We start with a 69-residue helical minibinder, and its target is an amino acid ABC transporter substrate-binding protein from Actinomycetes. The binder lays its third helix across a patch of target loops and a neighbouring helix, while its second helix meets the loops alongside.

Here is the target: MSHRARAAIAASLIVGLGLAGCGVRPADVDGTLATVEDSGVLRAGVSENPPWSSISGAEPTGSEVTLIERFAARHGAEVEWRAGTEEVLVDALHAGSLDVVVGGLTDATPWLDDAAVSDVYTEVVSPTGETEKHVMLTRAGENGLLMELETFLREEVDG

And here is the starting binder: FEIYERLADQVRNPDLAGKARRAVRRFKRDPSERNRAIFLSAAEYFIEKSEEQGSPDIYIFREMYRLAA

Here is the predicted structure of the unmutated complex.
Amino acid sequence: MSHRARAAIAASLIVGLGLAGCGVRPADVDGTLATVEDSGVLRAGVSENPPWSSISGAEPTGSEVTLIERFAARHGAEVEWRAGTEEVLVDALHAGSLDVVVGGLTDATPWLDDAAVSDVYTEVVSPTGETEKHVMLTRAGENGLLMELETFLREEVDG
Amino acid sequence: FEIYERLADQVRNPDLAGKARRAVRRFKRDPSERNRAIFLSAAEYFIEKSEEQGSPDIYIFREMYRLAA
Repeated sequence: MSHRARAAIAASLIVGLGLAGCGVRPADVDGTLATVEDSGVLRAGVSENPPWSSISGAEPTGSEVTLIERFAARHGAEVEWRAGTEEVLVDALHAGSLDVVVGGLTDATPWLDDAAVSDVYTEVVSPTGETEKHVMLTRAGENGLLMELETFLREEVDG
Repeated sequence: FEIYERLADQVRNPDLAGKARRAVRRFKRDPSERNRAIFLSAAEYFIEKSEEQGSPDIYIFREMYRLAA
């Protein structure tokens, strides 16, 4: 007895048309967002840059740590943090062992060629009077994850 | 790759222009199947961002996608 043959055929035809997903959604080349939702784990790198992030204690803290934990929770996931320097974390991101990197990064970060960069999600005036435009990094090619992160940040910061 | 570079130079939104140039550079450096997929994903992202803004840049990014697909 064919268990799901008829149901699978009907489901394949509907899904195969792509009409259920009429809106354009950028692909994740490695399926990162789906993996996060399926596993319940978002792998995040964090570097020291108070008040955005602090790695001096037993657990990371800071505004960007809070944002990433809320983003992960929206997708049914907890965050697995890896503390390190920006260079080490960006290398891990490129290698695919991290999904996102934070640490008060700005649009002046030297890592723009090594990762995908979010929209500026907030601007602050530095102690020297310069405007700092803050971003987060994701792995190049995981633009579905990137777009979901940007949407979340816009809602949390603006809304 | 000259066509991709010329298309990127026509992008009016300065943030997307920079991102597009970096995406073209990555693809040009190593035009593997993987980096083609990464480029197509980037083009999809640029298309979506341009659509949200109602920007004519969308036509540039659609052409990038078409050429690489």

Nothing here is measured: every structure and every effect on binding is a prediction.

On the binder's third helix, S41 and E44 hydrogen-bond to the target's backbone, and Y45 rests against target P26, N143, L146, M147 and E150. Around them, binder K19, R25, R34 and K49 form salt bridges with acidic target residues. Each trial mutates the best design so far, which we call the reference, and is compared with it.

In trial 1, the verdict on R34E with S41Y is reduced predicted binding. Binder R34 has a salt bridge with target D30, and the small S41 hydrogen-bonds to target N143 and the backbone of A27 and G141. With both mutated, the binder sits differently: Y41 lies against target R70, R74 and E156, and E34 is near the like-charged target E59. The tyrosine may be too big for the original site, or the reversed charge may be unwelcome beside D30. We keep the starting design.

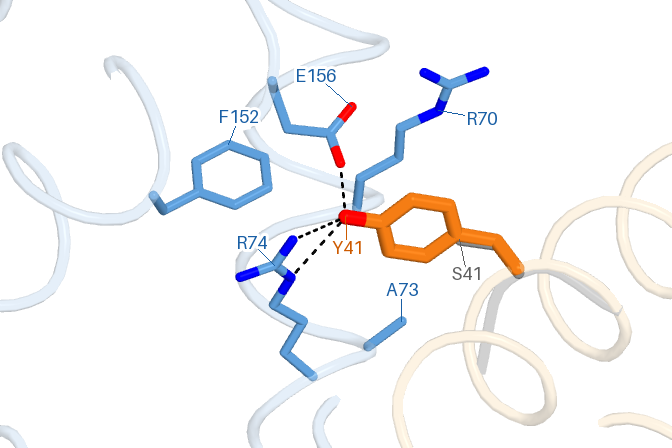
S41Y, with the old binder laid onto the new pose, the old side chain in gray, the new one in orange, and target R70, R74 and E156 in blue. Dashes in these pictures mark polar contacts in a single prediction; only those that persist from model to model count as bonds in the text.

Trial 2 brings in R26I and E48W, and in this binder they boost predicted binding. Binder E48 touches target M147, whereas the tryptophan spans both M147 and P26, nonpolar side chains that suit a broad aromatic ring. Position 26, on the second helix, only grazes the target before and after. Binder E52 also gains a salt bridge with target R154, while binder Y45 and K49 lose touch with M147. The tryptophan is a plausible cause, but it is not tested alone. Both mutations go into the reference.

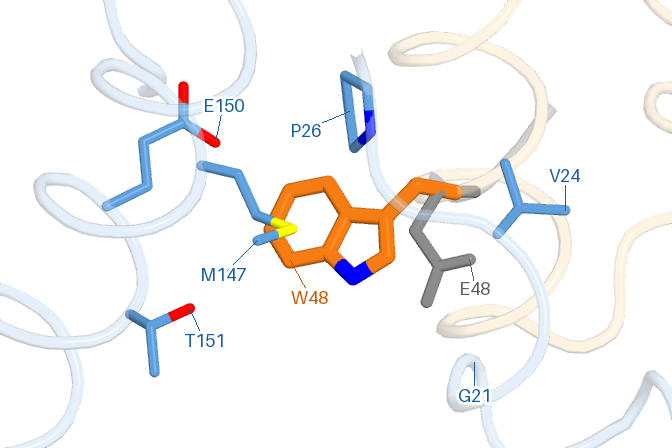
E48W, with target V24, P26, M147 and E150.

Trial 3 evaluates I26R with E52R, and this binder is predicted to bind about as strongly as the reference. The restored R26 leans on target A140, where the isoleucine only brushes D113. At binder position 52, arginine gives up the salt bridge to target R154 and finds no lasting partner. Small gains and losses may cancel, and we adopt neither mutation.

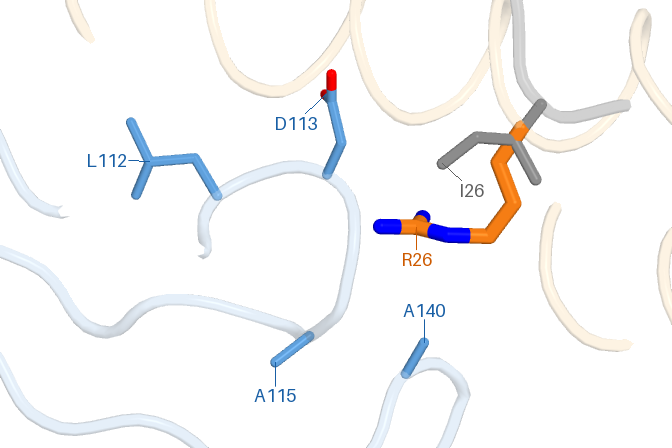
I26R, with target L112, D113, A115 and A140.

If we introduce E44K, as trial 4 does, we see looser predicted binding. Binder E44, in the middle of the third helix, lies against target P26 and hydrogen-bonds to the backbone of A27. Lysine does neither and touches target V24 instead. A carboxylate can accept a hydrogen bond from a backbone amide and a lysine side chain cannot, which probably explains the loss. The reference stands.

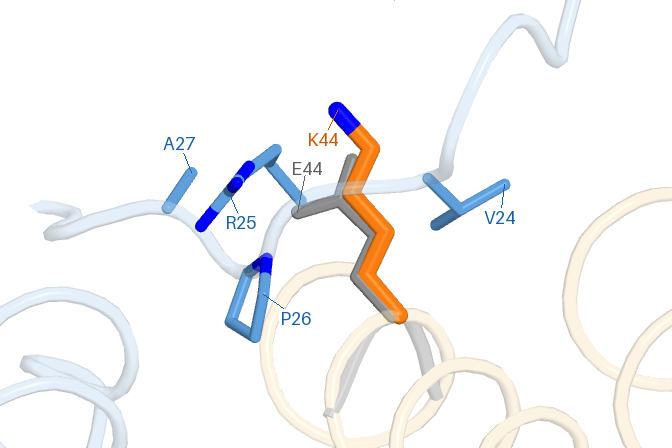
E44K, with target V24, R25, P26 and A27.

Trial 5 pairs A37E with K49I, and put simply, the binder is expected to stick far less tightly. Binder K49 has salt bridges with target D119 and E150, while isoleucine makes no steady contact. Binder position 37 still touches target V29, but now sets a charge against that nonpolar side chain. Either change to the third helix could be costly, and this trial cannot separate them. We drop both.

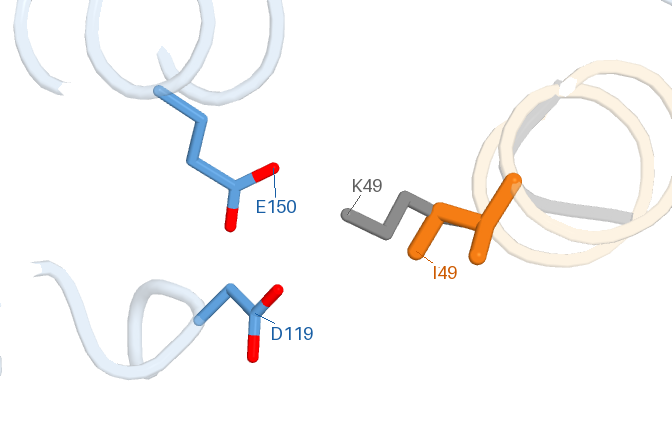
K49I, with target D119 and E150.

In trial 6, the verdict on E2D is improved predicted binding. This position is on the binder's first helix, and neither glutamate nor the shorter aspartate keeps contact with the target. Elsewhere, binder I26 settles against target D113, but the contacts do not really explain the gain. E2D joins the reference.

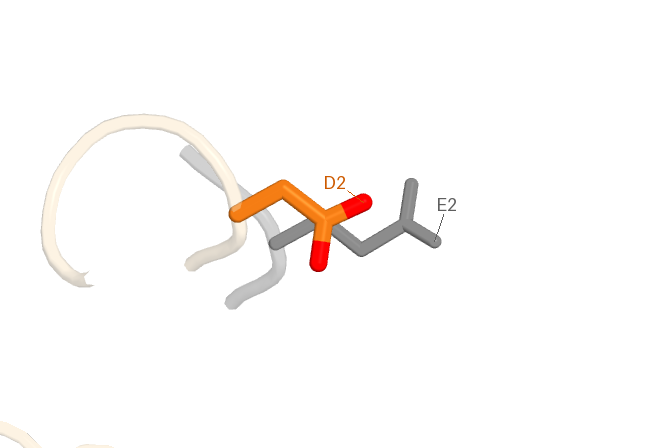
E2D, with no target residue close enough to draw.

Trial 7 is E33P, which in this binder does not appreciably alter predicted binding. Binder position 33 lies at the beginning of the third helix and has no lasting target contact with either residue. Proline is often tolerated in a helix's first turn, which may be why it costs nothing here. We stay with E33.

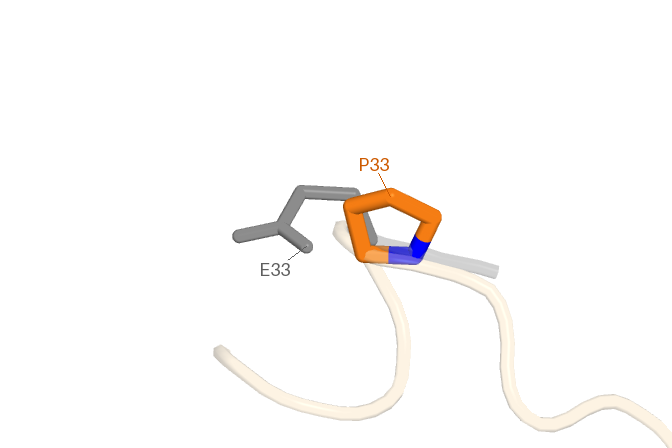
E33P, with no target residue near enough to show.

Trial 8 evaluates I26R and E52R again, now with D2 in place, and predicted binding is about as strong as the reference's. Binder I26 rests on target D113, whereas R26 hydrogen-bonds to that residue's backbone and touches A140. Binder R52 replaces the salt bridge to target R154 with a like-charge encounter. Binder K19 and R22 gain contacts, while S41 and I47 lose some. This again looks like an even trade, and the reference is unchanged.

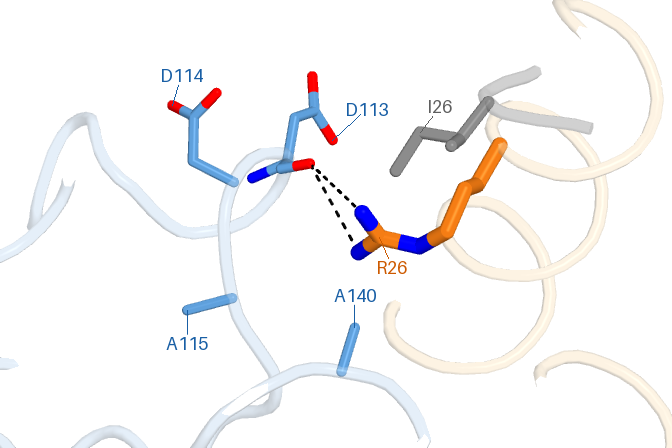
I26R, with target D113, D114, A115 and A140.

If we introduce R22W and R62V, in trial 9, the prediction is looser binding. On the second helix, R22 touches target L112, and tryptophan covers both L112 and D113. Binder R29 gains a salt bridge with D113 as binder I26 loses its contact there. On the fourth helix, R62 hydrogen-bonds to the backbone of target A20, while valine only skims L13. Losing that bond may matter, as may placing a bulky ring beside an aspartate. Neither mutation is kept.

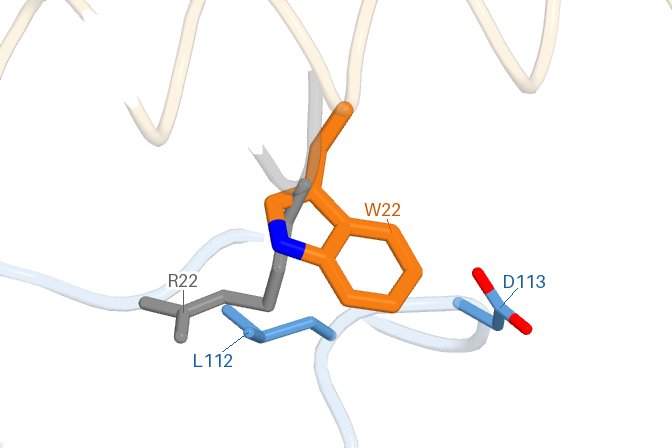
R22W, with target L112 and D113.

Trial 10 combines S41M and E44W, and in short, the binder is predicted to stick far less tightly. Methionine at binder position 41 touches target A27, V29 and N143, but lacks the serine's hydrogen bonds. Tryptophan at 44 spreads along target residues V24 to A27, bonding to the backbone of V24 instead of A27. So plenty of surface is in contact, yet the design suffers. The likely lesson is that bulk cannot replace a close polar fit against these loops. We discard both.

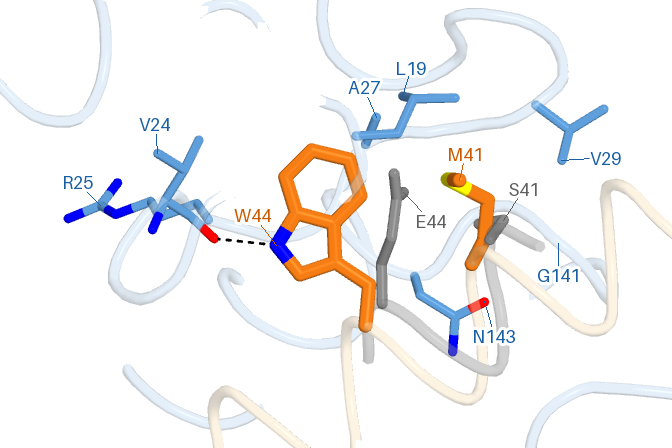
S41M and E44W, with target V24, R25, A27, V29, G141 and N143.

In trial 11, the verdict on F1M with E51R is improved predicted binding. Binder position 1 has no steady contact with the target either way. Position 51, late in the third helix, only brushes the target loop around C22 and V24, whether it is negative or positive. The contacts do not account for this result, and we cannot say which mutation is responsible. Both enter the reference.

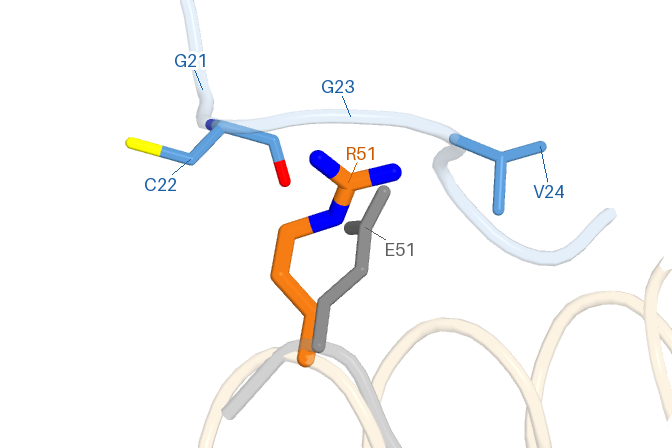
E51R, with target G21, C22, G23 and V24.

Trial 12 is I38M, and in this binder it leaves predicted binding about where it is. Binder I38 sits against target A140 and G141. The longer, more flexible methionine keeps those contacts and reaches target V29, and binder R22 picks up a salt bridge with target D113. Either nonpolar side chain seems to cover this spot adequately. The reference keeps I38.

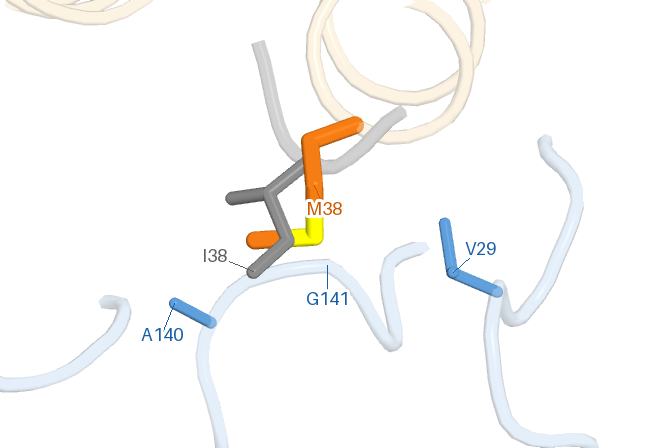
I38M, with target V29, A140 and G141.

Trial 13 evaluates R22L with A42Q, and the binder is expected to bind about as strongly as the reference. Leucine at binder position 22 touches target L112 just as arginine does, suggesting that this contact needs only a hydrocarbon chain. Binder position 42 hardly reaches target N143 in either form. Binder R25 loses its salt bridge to target D113, and binder I38 its contact with A140, at no evident net cost. We carry neither mutation forward.

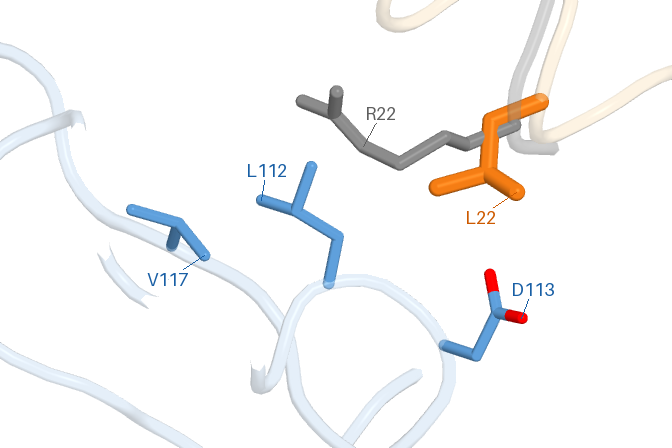
R22L, with target L112, D113 and V117.

If we introduce R34K and Y45G, in trial 14, we see far looser predicted binding. Lysine at binder position 34 preserves the salt bridge to target D30. Glycine at 45, however, removes the ring that lies against target P26, N143, L146 and E150, along with its hydrogen bond to E150. Binder W48 also comes off P26, and binder K19 loses its bond to the backbone of target V117. The missing tyrosine is the likelier cause, and glycine may weaken the helix too, though neither mutation is isolated. The reference stays.

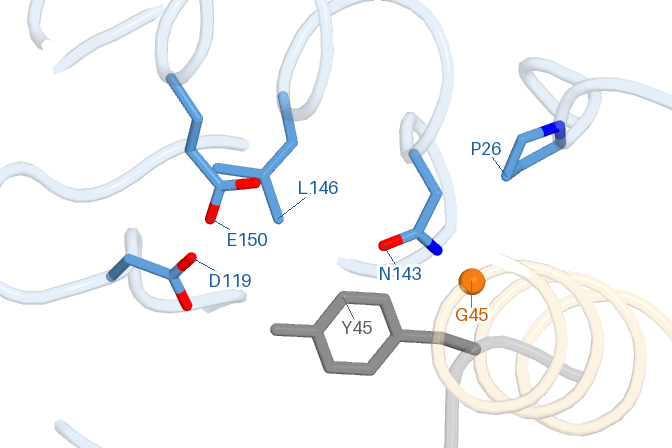
Y45G, with target P26, N143, L146 and E150.

Trial 15 pairs Y45R with E52L, and put simply, the modelled binder sticks far less tightly. Binder R45 looks well connected, touching target P26, N143, L146 and M147, bonding to the backbone of V117, and forming salt bridges with D119 and E150. But binder L52 cannot pair with target R154, and again binder W48 loses P26 and K19 loses its backbone bond. Since E52R is tolerated alongside I26R, suspicion falls on position 45, where a flexible, charged chain may be a poor substitute for a ring. We keep neither.

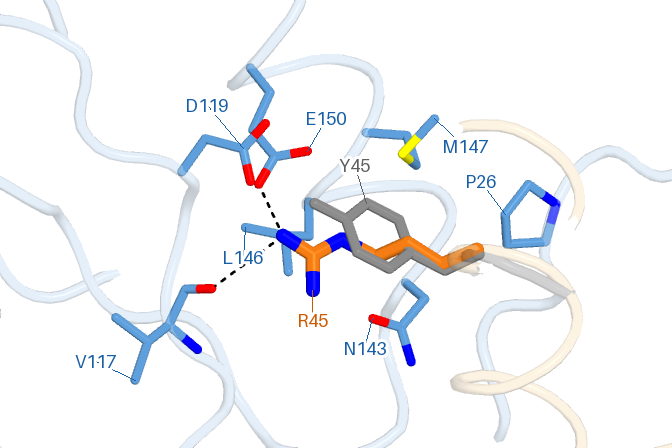
Y45R, with the old binder laid onto the new pose, and target P26, D119, N143, L146, M147 and E150.

In trial 16, the verdict on K49A is essentially unchanged predicted binding. Alanine gives up binder K49's salt bridges to target D119 and E150, and binder E52 loses its bridge to target R154. It also removes a positive charge from beside R154, which may compensate. This suggests that the large loss in trial 5 comes from A37E, or from isoleucine itself, more than from the absence of lysine. The reference retains K49.

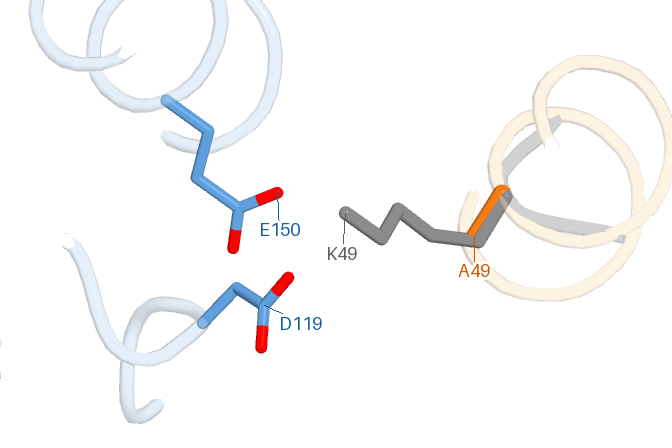
K49A, with target D119 and E150.

Trial 17 is K19M, which in this binder makes no real difference to predicted binding. On the second helix, K19 hydrogen-bonds to the backbone of target V117, and methionine only grazes that residue. The bond appears dispensable, perhaps because water can serve the same backbone group. We do not adopt the mutation.

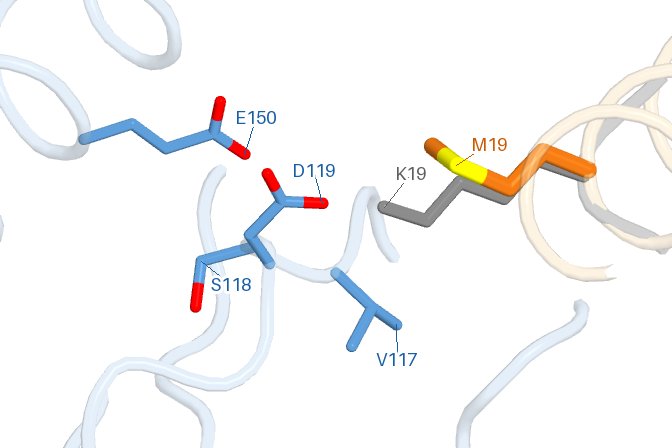
K19M, with target V117, S118, D119 and E150.

The best design overall is therefore the one from trial 11, carrying F1M, E2D, R26I, E48W and E51R. It is predicted to bind far better than the starting design, and its interface is modelled with confidence.

Here is its sequence: MDIYERLADQVRNPDLAGKARRAVRIFKRDPSERNRAIFLSAAEYFIWKSREQGSPDIYIFREMYRLAA

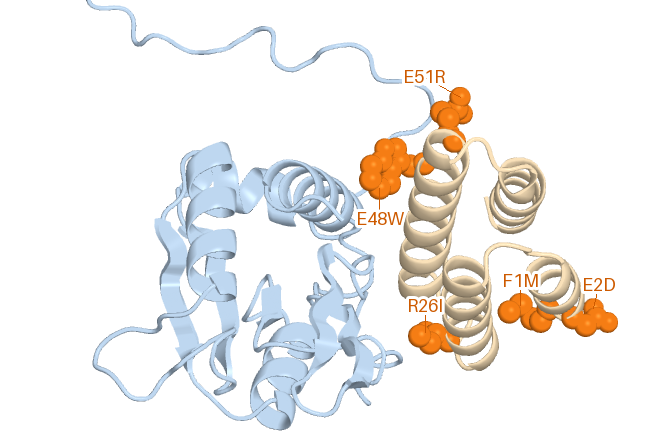
The whole final complex, with the target in pale blue, the binder in pale orange, and the side chains that differ from the start as orange spheres.

So what does this target want? The predictions favor an interface carried by the binder's third helix. They favor a small hydrogen-bonding serine at 41, against target A27, G141 and N143, and a glutamate at 44 to bond with the backbone of A27. Beside these they favor aromatic rings: tyrosine at 45, among target P26, L146 and E150, and tryptophan at 48, across P26 and M147. Of these positions, only 44 is tested alone, so the others are inferences from paired mutations.

Around that core, the favored designs keep alanine at binder position 37, a nonpolar side chain at 38, and a positive charge at 34 facing target D30. Binder positions 19 and 49 can each give up their polar contacts at little predicted cost, and 22 accepts leucine in the pair tested. The predictions also favor D2, and M1 together with R51, for reasons the contacts do not reveal. What they suggest avoiding is bulk at 41 and 44, reversed charge at 44 and possibly 34, a charge at 37 against target V29, and trading away the ring at 45, even for new salt bridges.